# A minibinder for a Janthinobacterium pilus biosynthesis domain

The target is a Janthinobacterium protein containing a toxin co-regulated pilus biosynthesis protein Q C-terminal domain. Its binding site spans several strands and neighbouring loops. Every structure and outcome here is computed rather than measured.

Target sequence: MKPLALLAFSIAGMAMQYAAAAPVVSVSCPQAAPSTWNRPTARLDSVRVLSYPANQPPVDGGALPILAPIREWTSAGTLYQRWDINFDAPRYLFQVDCLYAGTERYLRLDLPGIKQCIAAIQQRTKMVRFQCK

Starting binder, 79 residues: MKKKKRYHLVLGPILDEDGNEVPTQPHIFQFKDRPDRFLVVDPNGNRYDVEINEEFTIKDKDGKKVKVRIRYLESDYYD

Here is the predicted structure of the unmutated complex.
């Protein structure tokens, strides 16, 4: 065996570097509010998915273009909501607002290249999870 | 400021006239000064001015009728 580190670097570096350097894009709402808000106990408590033509962005103080989920269902005390983000991407932009308990501030995340989002809202714990891929 | 209610807007179920799920994602416009009234725009561009819990019929991108309503998820989640 040649130097194990050299062999692994050679093979992994070329093929694995390209594969490892192109990670699957996913987006989620953090459970805790951003630390810069000084709200250490604020937890994610809802989401709203936005969809709008690129030339008509939402205006502050105006109505938000909330995209309704395509499907909702309850299983084992959890409400699920699914969105399909399958519009022609060049003409539409998609975002999610992550909303946190006890504040009107929100975290807005872009959803580029995302095909599906799911929210899971646990009834007993009031825990909200939101993930897109 | 005492506890503020925040709602998950639930638009469901999205069903056709026969009760089958239909893959449609209308837009909901919520106005700050009228939290119980909504403007809904279906994929065909038809507009509906509706109240919370009001059943109404939209059209999907193919013009098929879909029965929906807007509900708040339980409002006590905020403490």
């Amino acid at each position: 065996m040649k130097p194990l580190a050299l062999l692994a670097f050679s093979i992994a570096g070329m093929a694995m570097q390209y594969a490892a350097a192109a990670p699957v894009v996913s987006v989620s709402c953090p459970q805790a509010a951003p630390s810069t808000w000084n709200r250490p106990t604020a937890r994610l408590d809802s989401v709203r998915v936005l969809s709008y033509p690129a030339n008509q962005p939402p205006v502050d103080g105006g109505a938000l273009p909330i995209l309704a989920p395509i499907r909702e269902w309850t299983s084992a005390g959890t409400l699920y909501q699914r969105w399909d983000i399958n519009f022609d991407a060049p003409r539409y932009l998609f975002q999610v607002d992550c909303l946190y308990a006890g504040t009107e501030r929100y975290l807005r995340l872009d959803l580029p290249g995302i095909k599906q989002c799911i929210a899971a809202i646990q009834q007993r714990t009031k825990m909200v999870r939101f993930q897109c891929k | 400021m005492k506890k503020k209610k925040r709602y998950h807007l639930v638009l469901g179920p999205i069903l056709d006239e026969d009760g089958n799920e239909v893959p449609t994602q209308p837009h909901i416009f919520q106005f700050k000064d009228r939290p119980d009234r909504f403007l809904v725009v279906d994929p065909n561009g038809n507009r509906y001015d509706v109240e919370i819990n009001e059943e109404f019929t939209i059209k999907d991108k193919d013009g098929k009728k879909v029965k929906v309503r807007i509900r708040y998820l339980e409002s006590d989640y905020y403490d």

Each trial makes one or two swaps in the incumbent, the best binder so far, and is compared with it.

## The loops and strand facing target Leu67 and Ile70, and the binder's tail

Problem 1: Would Pro23 to Trp with Tyr77 to His make the binder bind any differently?

Solution: Yes, it is predicted to bind more weakly. Binder Pro23 rests against target Ile70, while binder Tyr77 has no steady partner. The variant cannot be placed reliably on the target, and neither swap can be blamed alone.

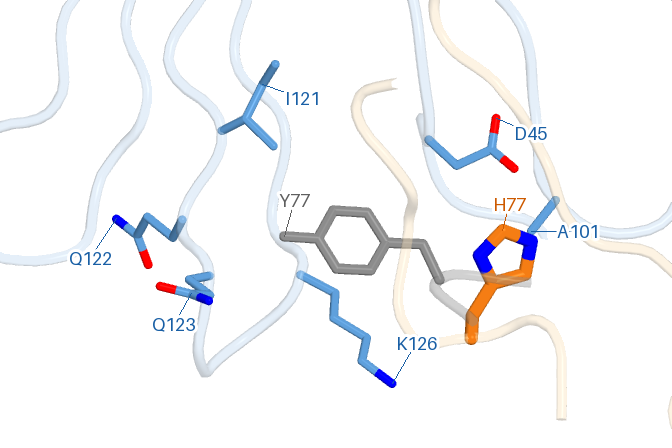
Tyr77 to His, overlaid on the incumbent's pose, with the old side chain gray, the new one orange and target residues, including Asp45, Ile121 and Lys126, blue. These views use one predicted model apiece and draw its polar contacts as dashes; the text counts only contacts that most of the models share.

Problem 2: What does Gln25 to Phe do to affinity?

Solution: It lowers predicted affinity. The glutamine lies against target Leu67, Ile70 and Asp84 and hydrogen bonds to the Asp84 backbone. A phenyl ring cannot make that bond, which may be why no convincing complex emerges.

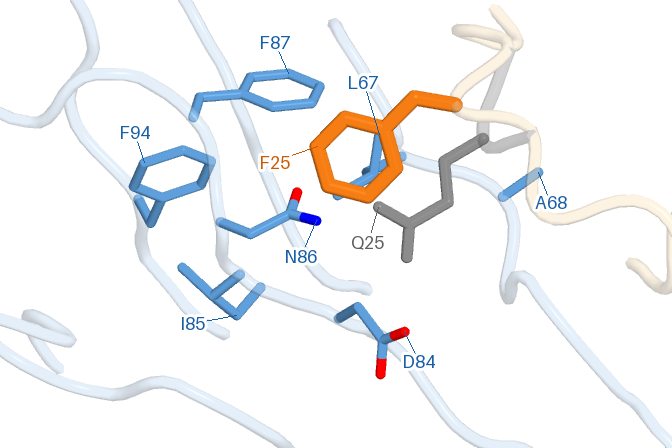
Gln25 to Phe, overlaid on the incumbent's pose near target Leu67, Asp84 and Phe87.

Problem 3: After Gln25 to Lys and His27 to Leu, how well does the binder bind?

Solution: Less well than before, by prediction, and its placement is uncertain. The swaps remove both the amide that bonds to target Asp84 and the histidine that bonds to target Ser51 and touches Pro65 and Leu67. Their effects cannot be separated here.

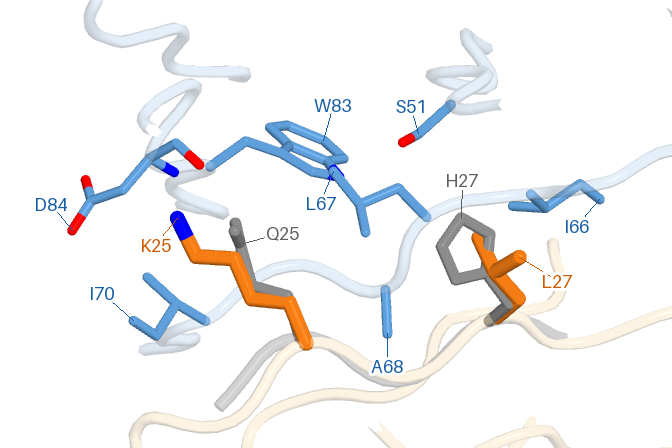
Gln25 to Lys and His27 to Leu, overlaid on the incumbent's pose near target Ser51, Leu67 and Asp84.

Problem 4: Which direction does binding move with Gln25 to Val and Tyr78 to His?

Solution: Downward in the model, with no dependable pose. Binder Tyr78 has no steady contact to lose, so suspicion falls on valine, which is short and cannot replace glutamine's bond to target Asp84.

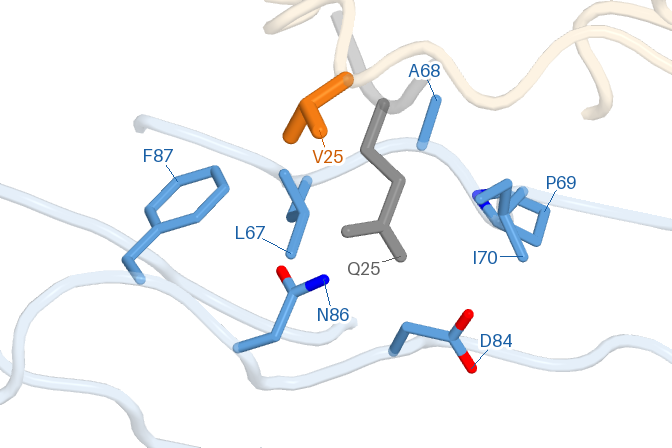
Gln25 to Val, overlaid on the incumbent's pose near target Leu67, Ile70 and Asp84.

Problem 5: Would Asp76 to Tyr make any difference to binding?

Solution: No, essentially none is predicted. Neither side chain keeps steady contact with the target. Elsewhere, binder Gln30 gains contacts with target Leu64 and Ile66, while binder His27 loses its bond to the target Ser51 backbone. The starting design remains the incumbent.

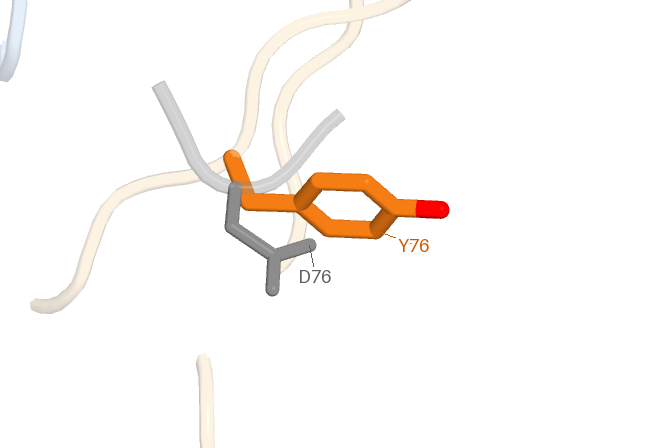
Asp76 to Tyr, with the old binder overlaid on the new pose and no target residue close enough to draw.

Problem 6: What do His8 to Gln and Thr24 to Lys do to affinity?

Solution: They lower computed affinity. Binder His8 bonds to the backbone of target Asp45 and sits against Ser46 and Ile121, whereas binder Thr24 only grazes target Ile70. Losing the ring may matter more, but the swaps come together and the new contacts are unresolved.

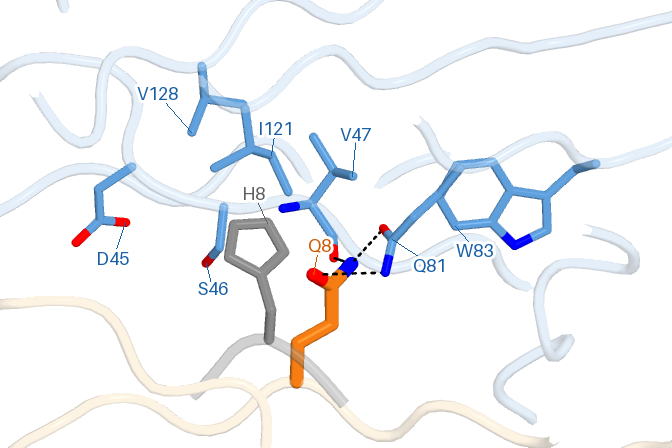
His8 to Gln near target Asp45, Ser46 and Ile121.

Problem 7: How well does the binder bind after Gln25 to Lys and Pro26 to Arg?

Solution: It is expected to bind less well, and no trustworthy pose appears. Binder Pro26 touches target Ala68 and pairs with its backbone. Replacing proline may loosen the loop just as the neighbouring glutamine's contacts are disturbed.

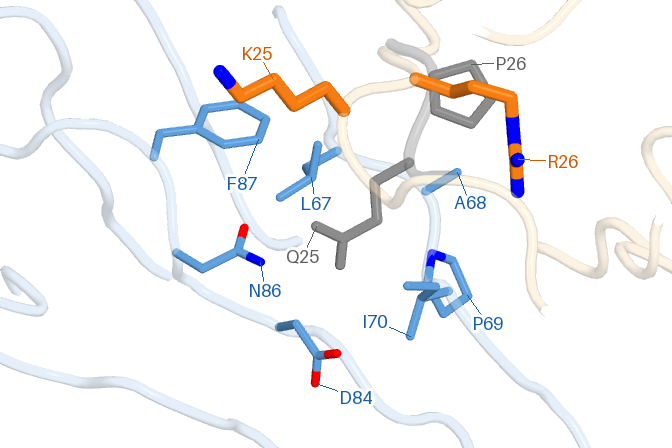
Gln25 to Lys and Pro26 to Arg, overlaid on the incumbent's pose near target Ala68, Ile70 and Asp84.

## Around target Glu72 and Ser51

Problem 8: Which way does binding move with Ile14 to Arg?

Solution: Upward, by prediction. Isoleucine touches only target Ile70. Arginine keeps that contact, lies along target Arg71, hydrogen bonds to the Pro69 and Ile70 backbones and forms a salt bridge with Glu72. A long, positive side chain seems to suit this mix of backbone carbonyls and acid. Binder Leu9 also gains contacts with target Ile66 and Gln81. This variant becomes the incumbent.

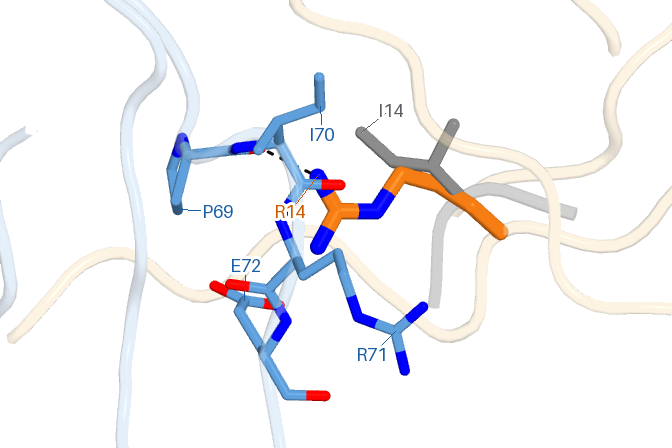
Ile14 to Arg beside target Pro69, Ile70, Arg71 and Glu72.

Problem 9: Would Gln25 to Trp leave binding any different from the incumbent's?

Solution: Yes, far weaker in the model, with no reliable placement. The glutamine now bonds to the backbones of target Ile70 and Asp84. A bulky indole probably cannot reproduce the amide's fit between them.

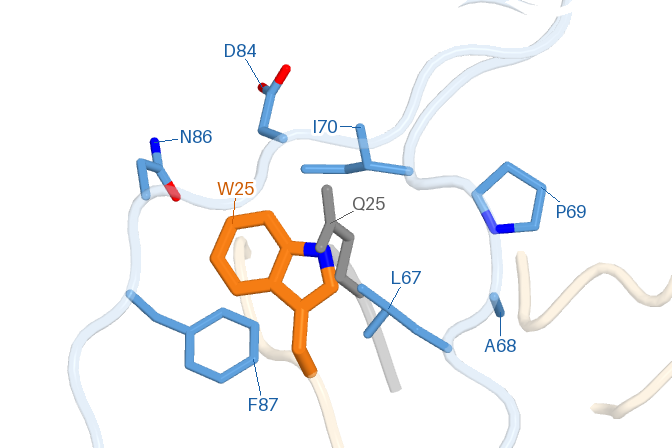
Gln25 to Trp near target Leu67, Ile70 and Asp84.

Problem 10: What happens to affinity with His8 to Lys and Glu21 to Ala?

Solution: Predicted affinity falls sharply. The binder gives up the ring that sits against target Ser46 and Ile121, along with its salt bridge to target Arg71. Either loss could contribute, and the new complex is too uncertain to interpret.

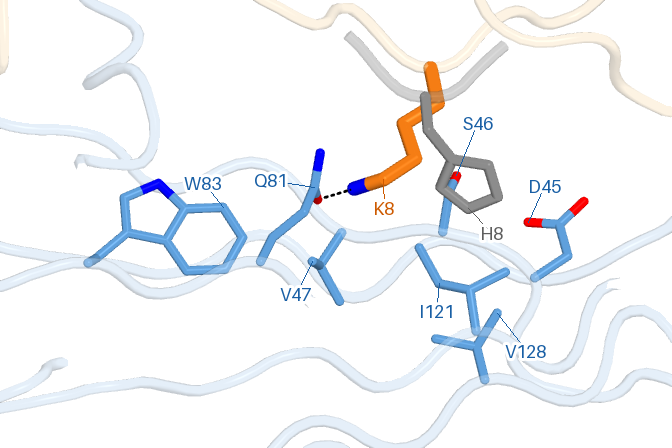
His8 to Lys near target Asp45, Ser46 and Ile121.

Problem 11: After Val10 to Tyr and His27 to Asn, how well does the binder bind?

Solution: Less well than before, the prediction suggests. Tyrosine touches target Glu72 as valine does. Asparagine keeps the bond to the target Ser51 backbone but loses the bond to its side chain and the packing against Ser51 and Leu67. That thinner contact may be the cost, though tyrosine's bulk could also matter.

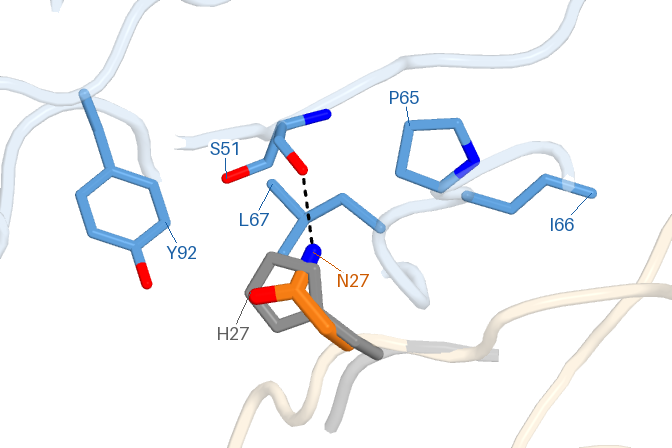
His27 to Asn near target Ser51, Pro65 and Leu67.

Problem 12: Which direction does binding take with His27 to Leu and Tyr78 to Ile?

Solution: Steeply upward in the model. Leucine gives up histidine's hydrogen bonds and nestles against target Ser51 and Pro65, suggesting that nonpolar packing serves this patch well. Isoleucine, like tyrosine, only brushes target Gly102 and Thr103. Neither swap is isolated, and both pass into the new incumbent. The same leucine appears in trial 3, which hints that Gln25 to Lys is the liability there.

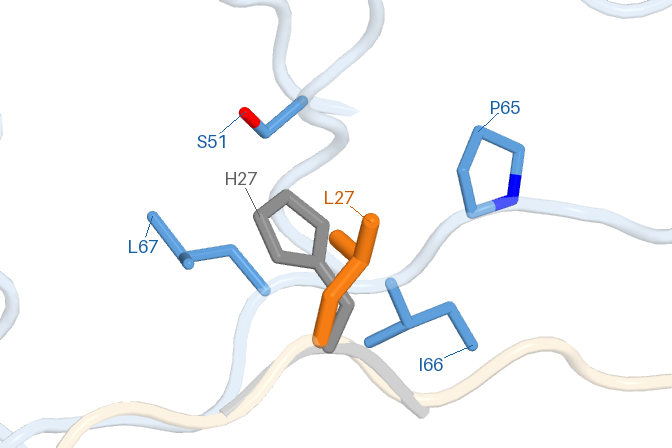
His27 to Leu near target Ser51, Pro65 and Leu67.

## The strand edge at target Leu64 and the face around Asp45

Problem 13: Would Gln30 to Ala with Glu74 to Arg change how the binder binds?

Solution: Yes, it is predicted to bind more strongly. Alanine loses glutamine's contact with target Ile66 but keeps the backbone pairing with Leu64. The glutamate only skims target Lys126, whereas arginine bonds to the backbone of target Asp45, where positive charge may be welcome. Credit cannot be divided, and both swaps are carried forward.

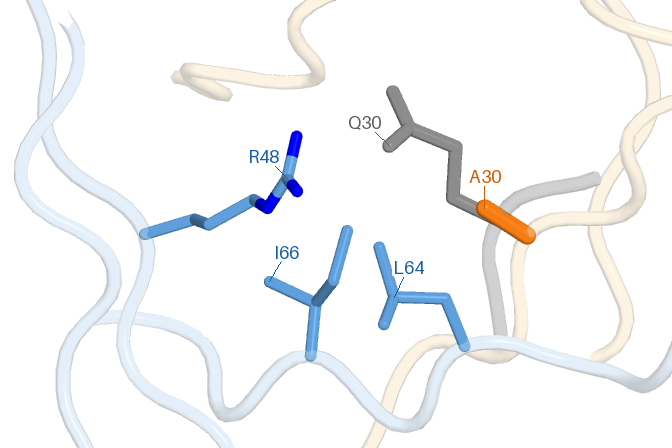
Gln30 to Ala near target Arg48, Leu64 and Ile66.

Problem 14: What does Arg6 to Ile do to affinity?

Solution: It greatly lowers computed affinity. The arginine forms a salt bridge with target Asp45, rests on Leu99 and bonds to the Tyr100 backbone. Isoleucine scarcely reaches target Asp45 and Ser46, and the binder shifts. Arginine's reach and charge apparently anchor this end.

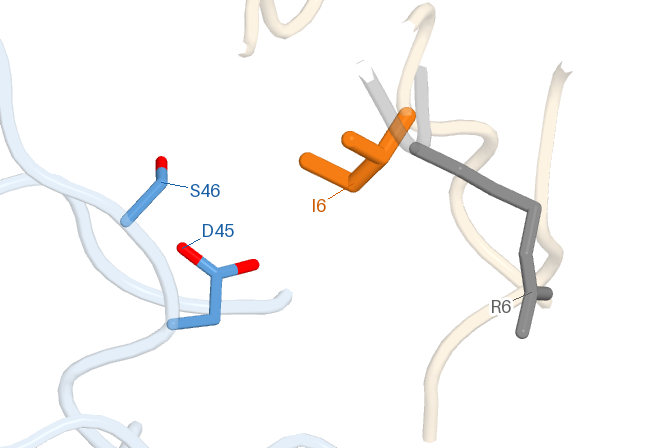
Arg6 to Ile near target Asp45 and Ser46, with the old binder overlaid on the new pose.

Problem 15: After Leu73 to Trp, how well does the binder bind?

Solution: Far less well, by prediction. Leucine sits against target Ile121, while tryptophan meets target Leu79 and Gln123 instead. The binder moves and loses contacts with target Val47, Arg48 and Ile66, suggesting that the larger ring pushes it out of position.

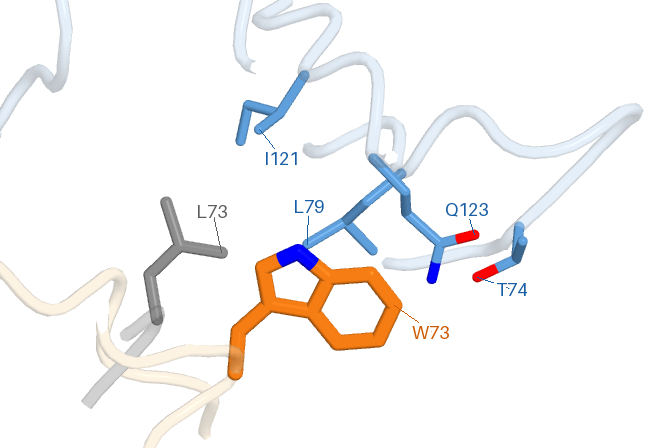
Leu73 to Trp near target Leu79, Ile121 and Gln123.

Problem 16: Which way does Val10 to His move binding?

Solution: Sharply downward in the model. Histidine keeps valine's contact with target Glu72 and adds a hydrogen bond to it. However, binder His8 loses its hold on target Val47, and binder Arg6 its backbone bond to target Arg48. A new bond may not repay the disturbance to its neighbours.

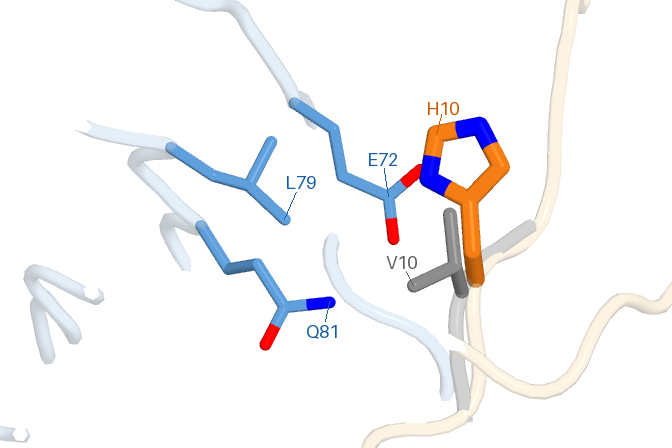
Val10 to His near target Glu72, Leu79 and Gln81.

Problem 17: Would Phe31 to Pro with Ile78 to Val alter binding?

Solution: Yes, it is expected to be much weaker. Binder Ile78 by now lies against target Gly102, Thr103 and Glu104, and valine does likewise. Phenylalanine rests on target Ala63, which proline hardly touches. Proline may also distort the end of the binder's strand, making it the likelier cause, though it is not tested alone.

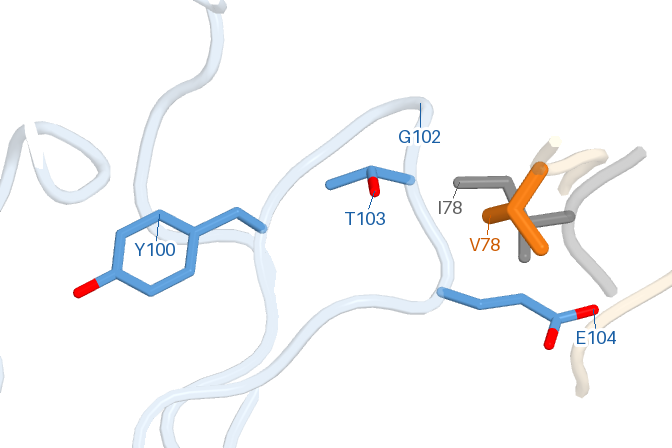
Ile78 to Val near target Gly102, Thr103 and Glu104.

Problem 18: What do Leu9 to Lys and Ala30 to Leu do to affinity?

Solution: They cut predicted affinity steeply. Binder Leu9 touches target Ile66 and bonds through its backbone to target Gln81, but lysine keeps neither contact. Binder Leu30 loses alanine's backbone pairing with target Leu64, and the pose shifts. Charge at a nonpolar contact, crowding at the strand edge, or both may be responsible.

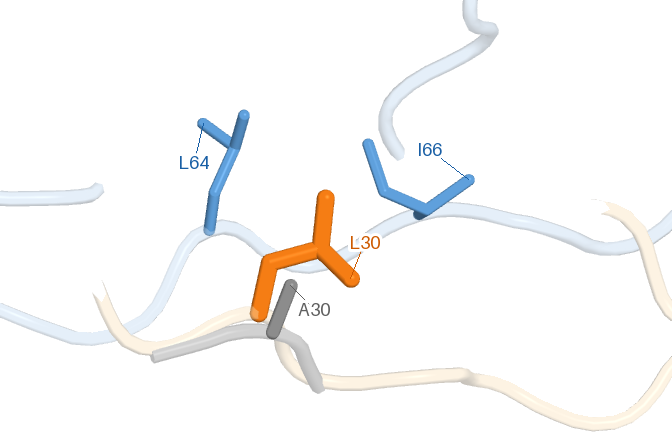
Ala30 to Leu near target Leu64 and Ile66.

## Between target Ile70 and Asp84

Problem 19: How well does the binder bind after Gln25 to Arg?

Solution: Far less well in the prediction, which settles on no clear pose. Arginine can donate hydrogen bonds, but it is longer, charged and lacks the amide's acceptor oxygen. It probably cannot bridge the backbones of target Ile70 and Asp84 as glutamine does.

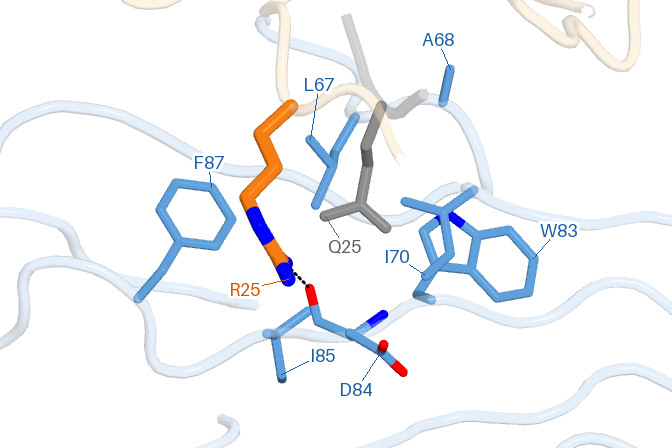
Gln25 to Arg near target Leu67, Ile70 and Asp84.

## The whole interface

The best design comes from trial 13 and is predicted to bind far better than the start. It carries Ile14 to Arg, His27 to Leu, Gln30 to Ala, Glu74 to Arg and Tyr78 to Ile.

Final binder: MKKKKRYHLVLGPRLDEDGNEVPTQPLIFAFKDRPDRFLVVDPNGNRYDVEINEEFTIKDKDGKKVKVRIRYLRSDYID

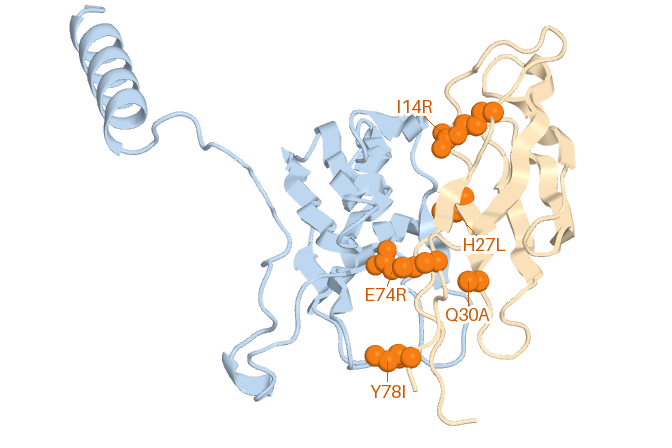
The final complex, with the target pale blue, the binder pale orange and the side chains that differ from the start as orange spheres.

The predictions favor a binder whose Pro26, Ile28 and Ala30 pair backbone to backbone with target Ala68, Ile66 and Leu64. Alongside, nonpolar binder Leu27, Phe29 and Phe31 cover target Ser51, Pro65 and Ala63, and binder Leu9 meets target Ile66.

They also favor specific polar anchors: binder Gln25 between target Ile70 and Asp84, binder Arg14 at target Glu72, and binder Arg6 at target Asp45. Evidence for binder His8, Leu27, Ala30, Arg74 and Ile78 is softer, since it comes from paired swaps.

The predictions argue against replacing the binder's Gln25 or Arg6, putting large rings in place of its Val10 or Leu73 and, less certainly, placing charge at its position 9 or proline at 31. They favor compact nonpolar side chains where the surfaces already meet, and arginines that reach the target's acids and backbone.